User: The target is a TonB family C-terminal domain-containing protein from Bacteroidota.

Target sequence: MKKTLLLVFITLIGISFAKAQKPDTIKDPVTDTTIFASVQHQPEFPGSNDQFSAYIAKNIRYPKDAREKTKQGRVIVQMIIEKDGSISHVKIVRKIFPSLDAEAVKVISSSPKWNPGMQNGYPVRVIYTMPISFNLGRTSP

Starting minibinder: SNPSPNPPSPPHMMLLLRNMINFFLSKDKAKEVLKVMQEMPKDSAKDVIKAAIKKLESMGADKAAREFKAIEKDYLRDLAQ

The predicted pose of the binder on its target:
């Protein structure tokens, strides 16, 4: 009876100690809504930023109506790169032509997750703006 | 319907230019260009772009300089409309 009571007492103390230490060591940056424009470590396209050009080339489609009307140039797109690297809040800050504008949004919204921006060792939300180029190219005779 | 091109506002231009610098350059080279840009008046995107191009050329960052020149051409064209 005495040994059983002592064992139960030690077990209850151990459980309380472990529970008390678990919830309090690191602020979870996921709940922070702050959006950064400048960070210590920039977001990066998976693999490298050079792979972003390859992603665009593989996935962008030149709309038929834009090609027929010879519409080309740079759509400038703004987005939020989230703490988990997902893309959100995609909007256009420089329009060219409705179908090119829509294609720029589509290709950015379909992007794989990026490596997120980091500030003081934590992933943070970063506002990110970039050009999406539409060139018809030169046809060699 | 042919929507008219709209120039990005100066704050949108500053974000674009900062993101492009960080996208194309190493961290140390990016700091040098960003410092030059931040010393310019923020409401003068035209002057900021020109200063960034000059700095990029002086550093031998030719690819980034070409991309900035393309953005400058678009910006000046959009302003003229």
């Amino acid at each position: 009876m005495k040994k059983t009571l002592l064992l139960v007492f030690i077990t209850l103390i151990g459980i309380s100690f472990a529970k008390a230490q678990k919830p309090d060591t690191i602020k979870d940056p996921v709940t922070d809504t702050t959006i950064f424009a400048s960070v210590q470590h920039q977001p990066e396209f998976p693999g490298s930023n050079d792979q972003f050009s390859a992603y665009i080339a593989k996935n962008i489609r030149y709309p038929k109506d834009a090609r027929e009307k010879t519409k080309q140039g740079r759509v400038i797109v703004q987005m939020i790169i989230e703490k988990d690297g997902s893309i959100s809040h995609v909007k256009i800050v420089r329009k060219i032509f409705p179908s090119l504008d829509a294609e720029a949004v589509k290709v950015i919204s379909s992007s794989p997750k990026w490596n997120p921006g980091m500030q003081n060792g934590y992933p943070v939300r970063v506002i990110y703006t970039m050009p999406i180029s539409f060139n018809l190219g030169r046809t060699s005779p | 319907s042919n929507p008219s091109p709209n120039p990005p506002s100066p704050p949108h231009m500053m974000l674009l230019l900062r993101n492009m610098i960080n996208f194309f350059l190493s961290k140390d080279k990016a700091k040098e260009v960003l410092k030059v840009m931040q010393e310019m008046p923020k409401d003068s995107a035209k002057d900021v772009i020109k200063a960034a191009i000059k700095k990029l050329e002086s550093m031998g960052a030719d690819k980034a300089a070409r991309e900035f020149k393309a953005i400058e051409k678009d910006y000046l064209r959009d302003l003229a409309q």

Expert: All structures and effects described here are computed predictions, with no lab measurement behind them.

User: What does N22H do to the binder in the first round?

Expert: Predicted affinity is higher, and this design becomes the template. In the binder's first helix, histidine rests against target Q42 just as asparagine does, while binder L15 gains contact with target T129. The flat, polar ring may fit glutamine better, though the contacts don't settle the cause.

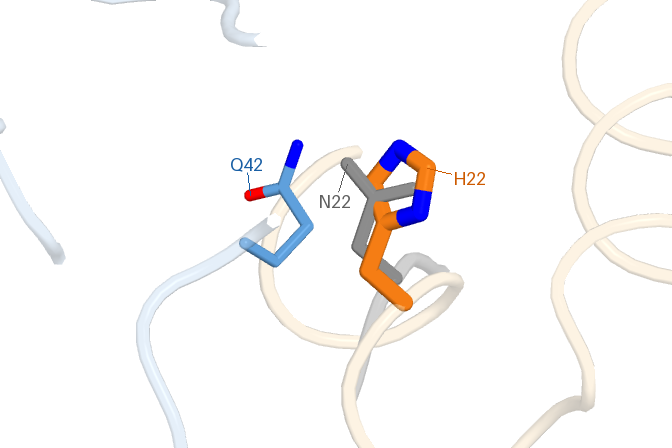
N22H beside target Q42, with the old side chain in gray, the new one in orange and the target in blue. Here and below, any dashes link polar atoms that lie close in one sampled model; a bond that most other predictions lack is treated as absent in the text.

User: What about L16Y+N19Q?

Expert: Computed binding goes down. Both sit in the first helix, where L16 lies against target I76, T129, M130 and P131. Tyrosine gives up M130 and hydrogen-bonds to target R74. Glutamine keeps N19's hydrogen bond to the target's T129 backbone and adds one to I127. But the binder moves, and its H12 and L15 lose their former partners. The larger side chains may disturb the fit, though their effects can't be separated.

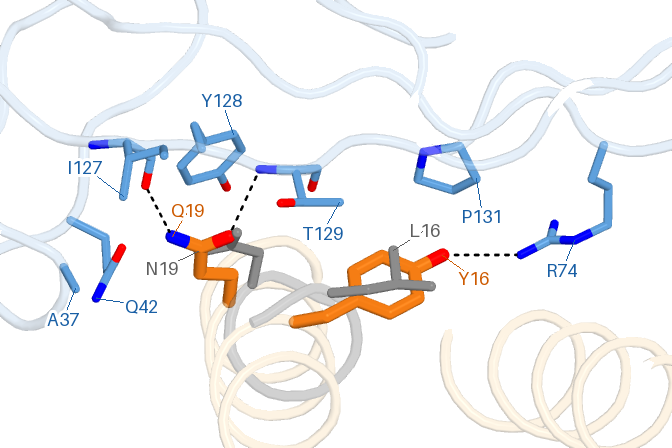
L16Y+N19Q with target A37, Q42, R74, I127, Y128, T129 and P131.

User: And F23Q?

Expert: Predicted affinity is about the same, so the template stays. Glutamine loses the ring's contacts with target F52 and M130 but still touches N49, and the backbone hydrogen bond to that residue survives. An aromatic ring seems dispensable here.

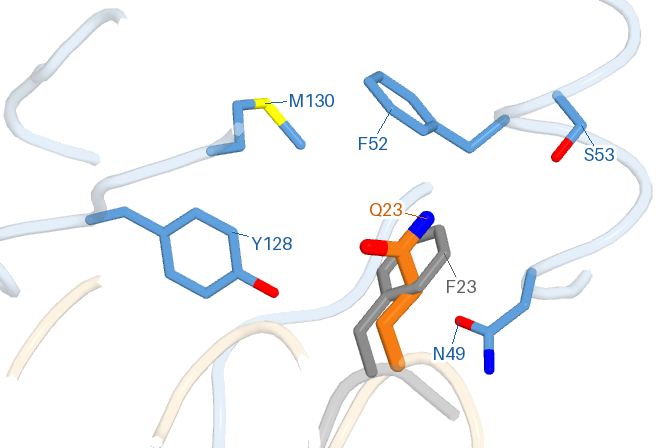
F23Q with target N49, F52, S53, Y128 and M130.

User: How does D74M fare, in the fourth helix?

Expert: Computed binding hardly moves, and the template is unchanged. The aspartate forms salt bridges with target R74 and R94. Methionine instead lies against target I76 and R94, while binder E67 pairs with target R74. These new contacts may offset the lost ones.

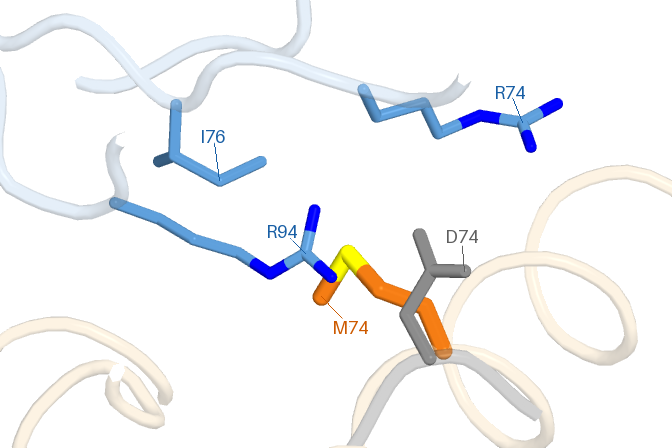
D74M with target R74, I76 and R94.

User: What happens with P8Y?

Expert: It is a poorer predicted binder. P8, in the binder's N-terminal loop, leans on target R94. Tyrosine keeps that contact and adds a hydrogen bond, but binder H12 leaves target V93, and binder R77 comes near the similarly charged R94. Proline's compact, rigid ring may position the loop better.

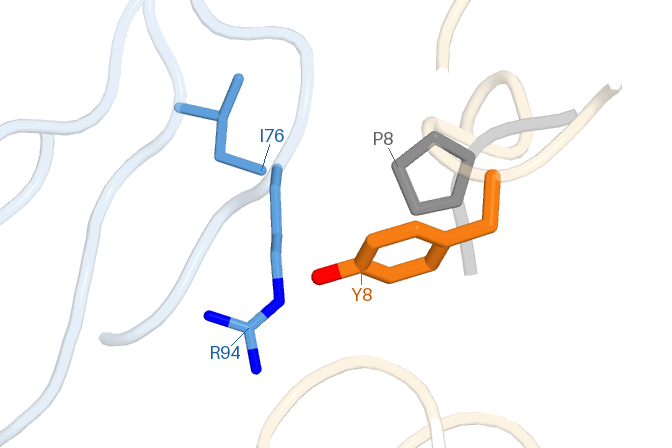
P8Y with target I76 and R94, the old binder laid onto the new pose.

User: And P8H at the same spot?

Expert: Predicted affinity decreases. Histidine loses proline's contact with target R94 and finds no lasting replacement. As with tyrosine, giving up proline may loosen the loop.

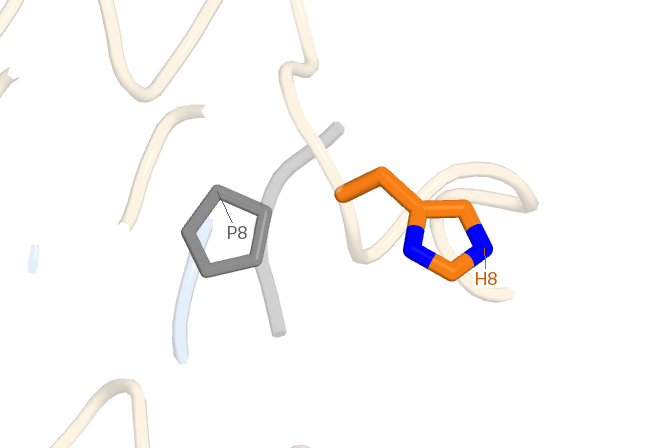
P8H, the old binder laid onto the new pose, with no target residue near enough to draw.

User: What does D78N do?

Expert: Computed binding goes down sharply. D78, in the fourth helix, forms a salt bridge with target R94, whereas asparagine makes no consistent contact. The two are nearly the same shape, which points to the negative charge as what matters.

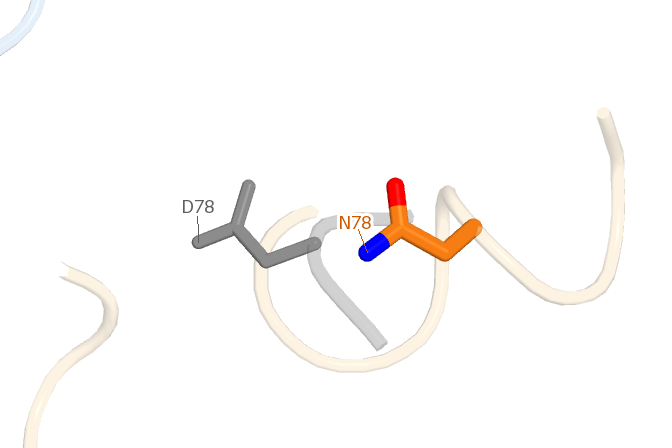
D78N, the old binder laid onto the new pose, with no target residue near enough to draw.

User: How about I71L+D78F?

Expert: Predicted affinity is much lower. In the fourth helix, I71 touches target P131, while leucine only grazes target R74. Phenylalanine loses D78's salt bridge, and binder D74 also parts from target R94, although binder Y75 now meets it. Given D78N, the missing charge could be enough to explain the drop.

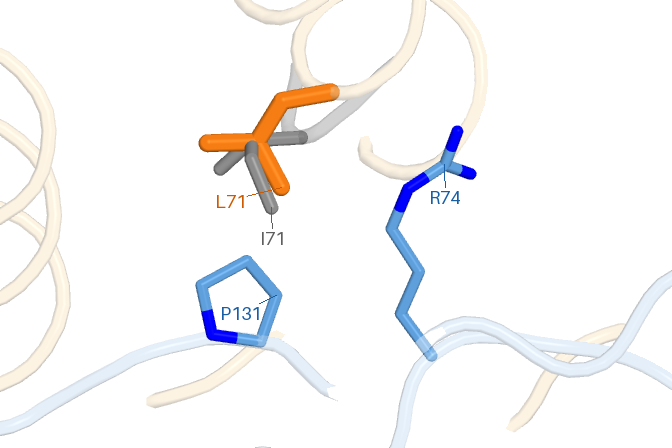
I71L with target R74 and P131.

User: What comes of K63I+I71V?

Expert: There is no real change in predicted affinity, and the template stays. K63, also in the fourth helix, only brushes target D50, and isoleucine has no regular partner. Valine loses target P131 and just skims R74, so I71's contact appears expendable, at least in this pair.

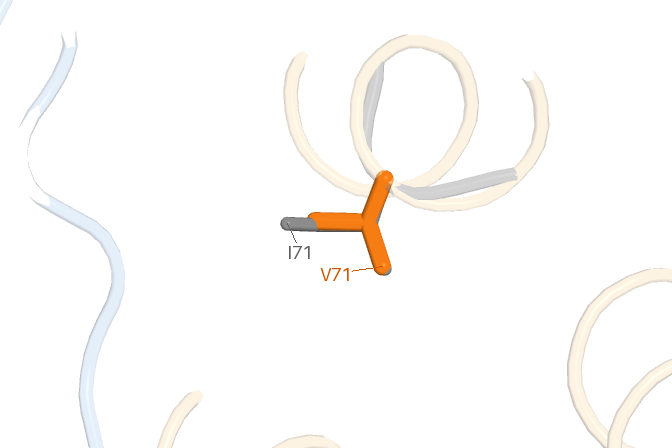
I71V, the old binder laid onto the new pose, with no target residue near enough to draw.

User: What does L16V do?

Expert: It is a much poorer predicted binder. Valine still touches target I76 and T129 but no longer reaches M130 or P131, and binder R77 approaches the positive R94 of the target. Being hydrophobic seems insufficient: this patch probably needs leucine's reach too.

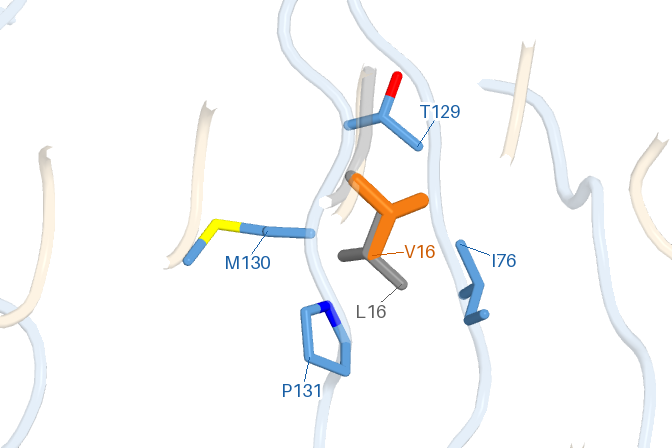
L16V with target I76, T129, M130 and P131.

User: And L16E?

Expert: Predicted affinity decreases steeply. Glutamate forms a salt bridge with target R74 and keeps I76, T129 and P131, but loses M130. The binder settles differently, with its I71 off target P131. Placing a charge on this mostly nonpolar patch likely costs more than the bridge returns.

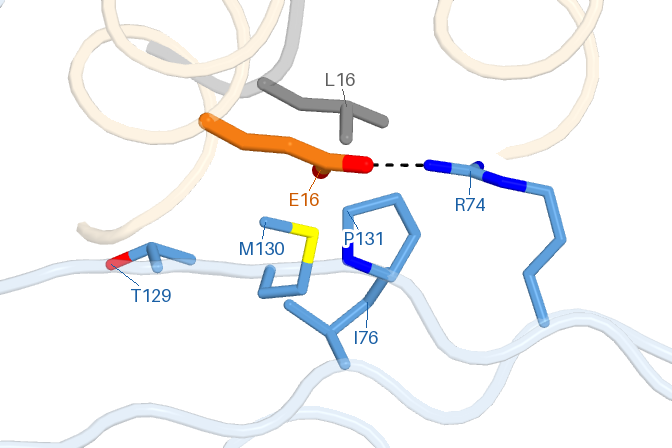
L16E with target R74, I76, T129, M130 and P131.

User: What is the effect of D78A?

Expert: Computed binding goes far down. Alanine cannot form the salt bridge with target R94, and the binder changes position. Together with asparagine and phenylalanine, this suggests that a neutral side chain of any size is a poor stand-in for the acid.

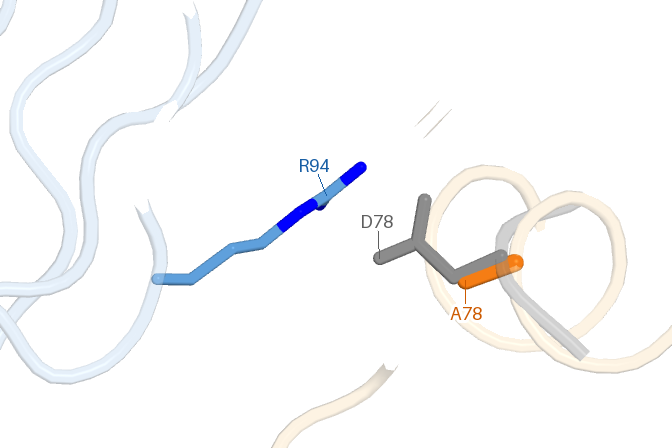
D78A with target R94.

User: How does R18M+F23M turn out?

Expert: Predicted affinity increases, making this the new template. In the first helix, R18 has no stable partner, while M18 lightly touches target A37 and S38. M23 keeps the backbone hydrogen bond to target N49 and the contacts with F52 and M130, and its side chain trades N49 for Y128. Binder N6 also meets target R94 and hydrogen-bonds to the K95 backbone. Flexible methionine may mold well to this surface, but neither substitution can be credited alone.

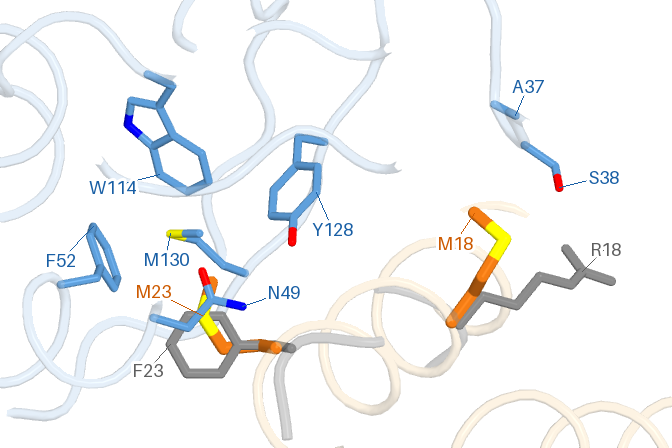
R18M+F23M with target A37, S38, N49, F52, W114, Y128 and M130.

User: What about N6T+L56A?

Expert: Predicted affinity is far lower, and no reliable arrangement of the complex emerges. In the template, loop residue N6 holds target R94 and K95, while L56, in the third helix, has no consistent target contact. Threonine might break the loop's hold, or alanine might weaken the binder's own fold; this round can't distinguish them.

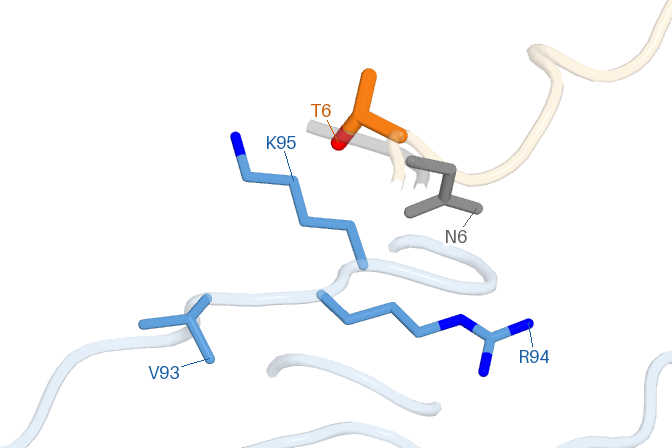
N6T with target V93, R94 and K95.

User: And L16Y+I71D?

Expert: Computed binding goes down heavily, with the binder's placement too uncertain to read new contacts. Both original side chains touch target P131. Adding bulk at one and charge at the other plausibly spoils that nonpolar contact area, though each one's share is unknown.

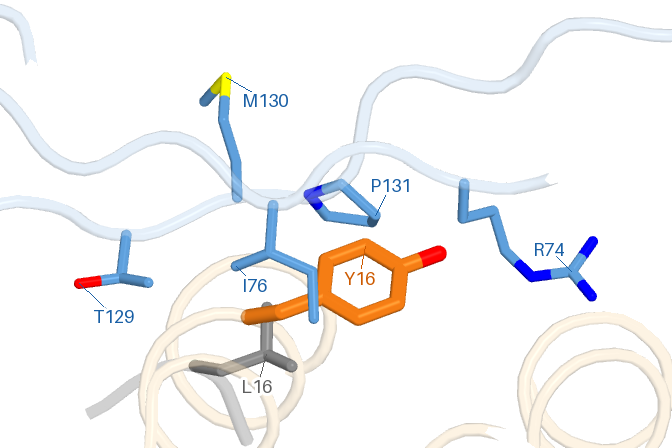
L16Y with target R74, I76, T129, M130 and P131, the variant laid onto the earlier design's pose.

User: What does D74M+D78L give?

Expert: The result is a far poorer predicted binder. Methionine touches target I76 and R94, and leucine touches R94, but neither can pair with its charge. The binder repositions and its N6 lets go, although its E67 bridges to target R74. Since D74M alone is neutral on the earlier template, losing D78 is the likelier cause.

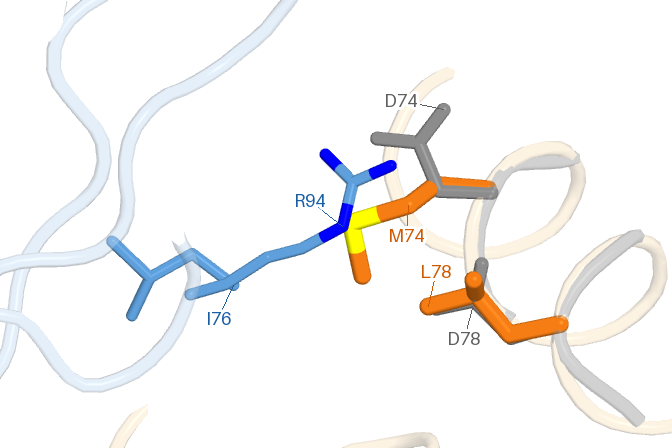
D74M+D78L with target I76 and R94, the old binder laid onto the new pose.

User: Which design comes out best overall?

Expert: The template carrying R18M+N22H+F23M, which has higher predicted affinity than the start and a confidently modelled interface.

Final sequence: SNPSPNPPSPPHMMLLLMNMIHMFLSKDKAKEVLKVMQEMPKDSAKDVIKAAIKKLESMGADKAAREFKAIEKDYLRDLAQ

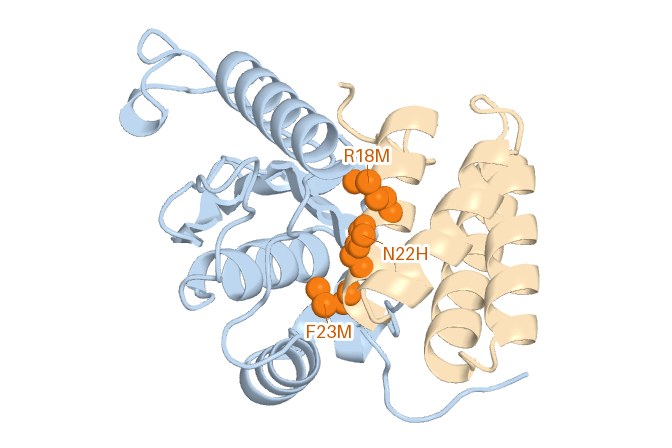
The final complex, target in pale blue and binder in pale orange, with side chains that differ from the start as orange spheres.

User: What does this target want from a binder?

Expert: The predictions favor two anchors above all. One is leucine at binder position 16, covering target I76, T129, M130 and P131. The other is aspartate at binder position 78, paired with target R94. Every tested design that replaces either has lower computed binding.

Around them, the predictions favor proline at binder position 8, also against target R94, and histidine at 22, beside target Q42. Methionines at 18 and 23 are favored as a pair. Binder N6 and N19 hydrogen-bond to the target's backbone and seem worth keeping, though neither is changed alone. There is more freedom at binder positions 23, 71 and 74, where glutamine, valine (alongside K63I) and methionine respectively leave predicted affinity about level.

The changes to avoid are a shorter, charged or probably bulkier side chain at 16, an aromatic ring at 8 and a neutral residue at 78. In these predictions, a new hydrogen bond or salt bridge is no guarantee of a gain when it comes at the expense of an existing fit.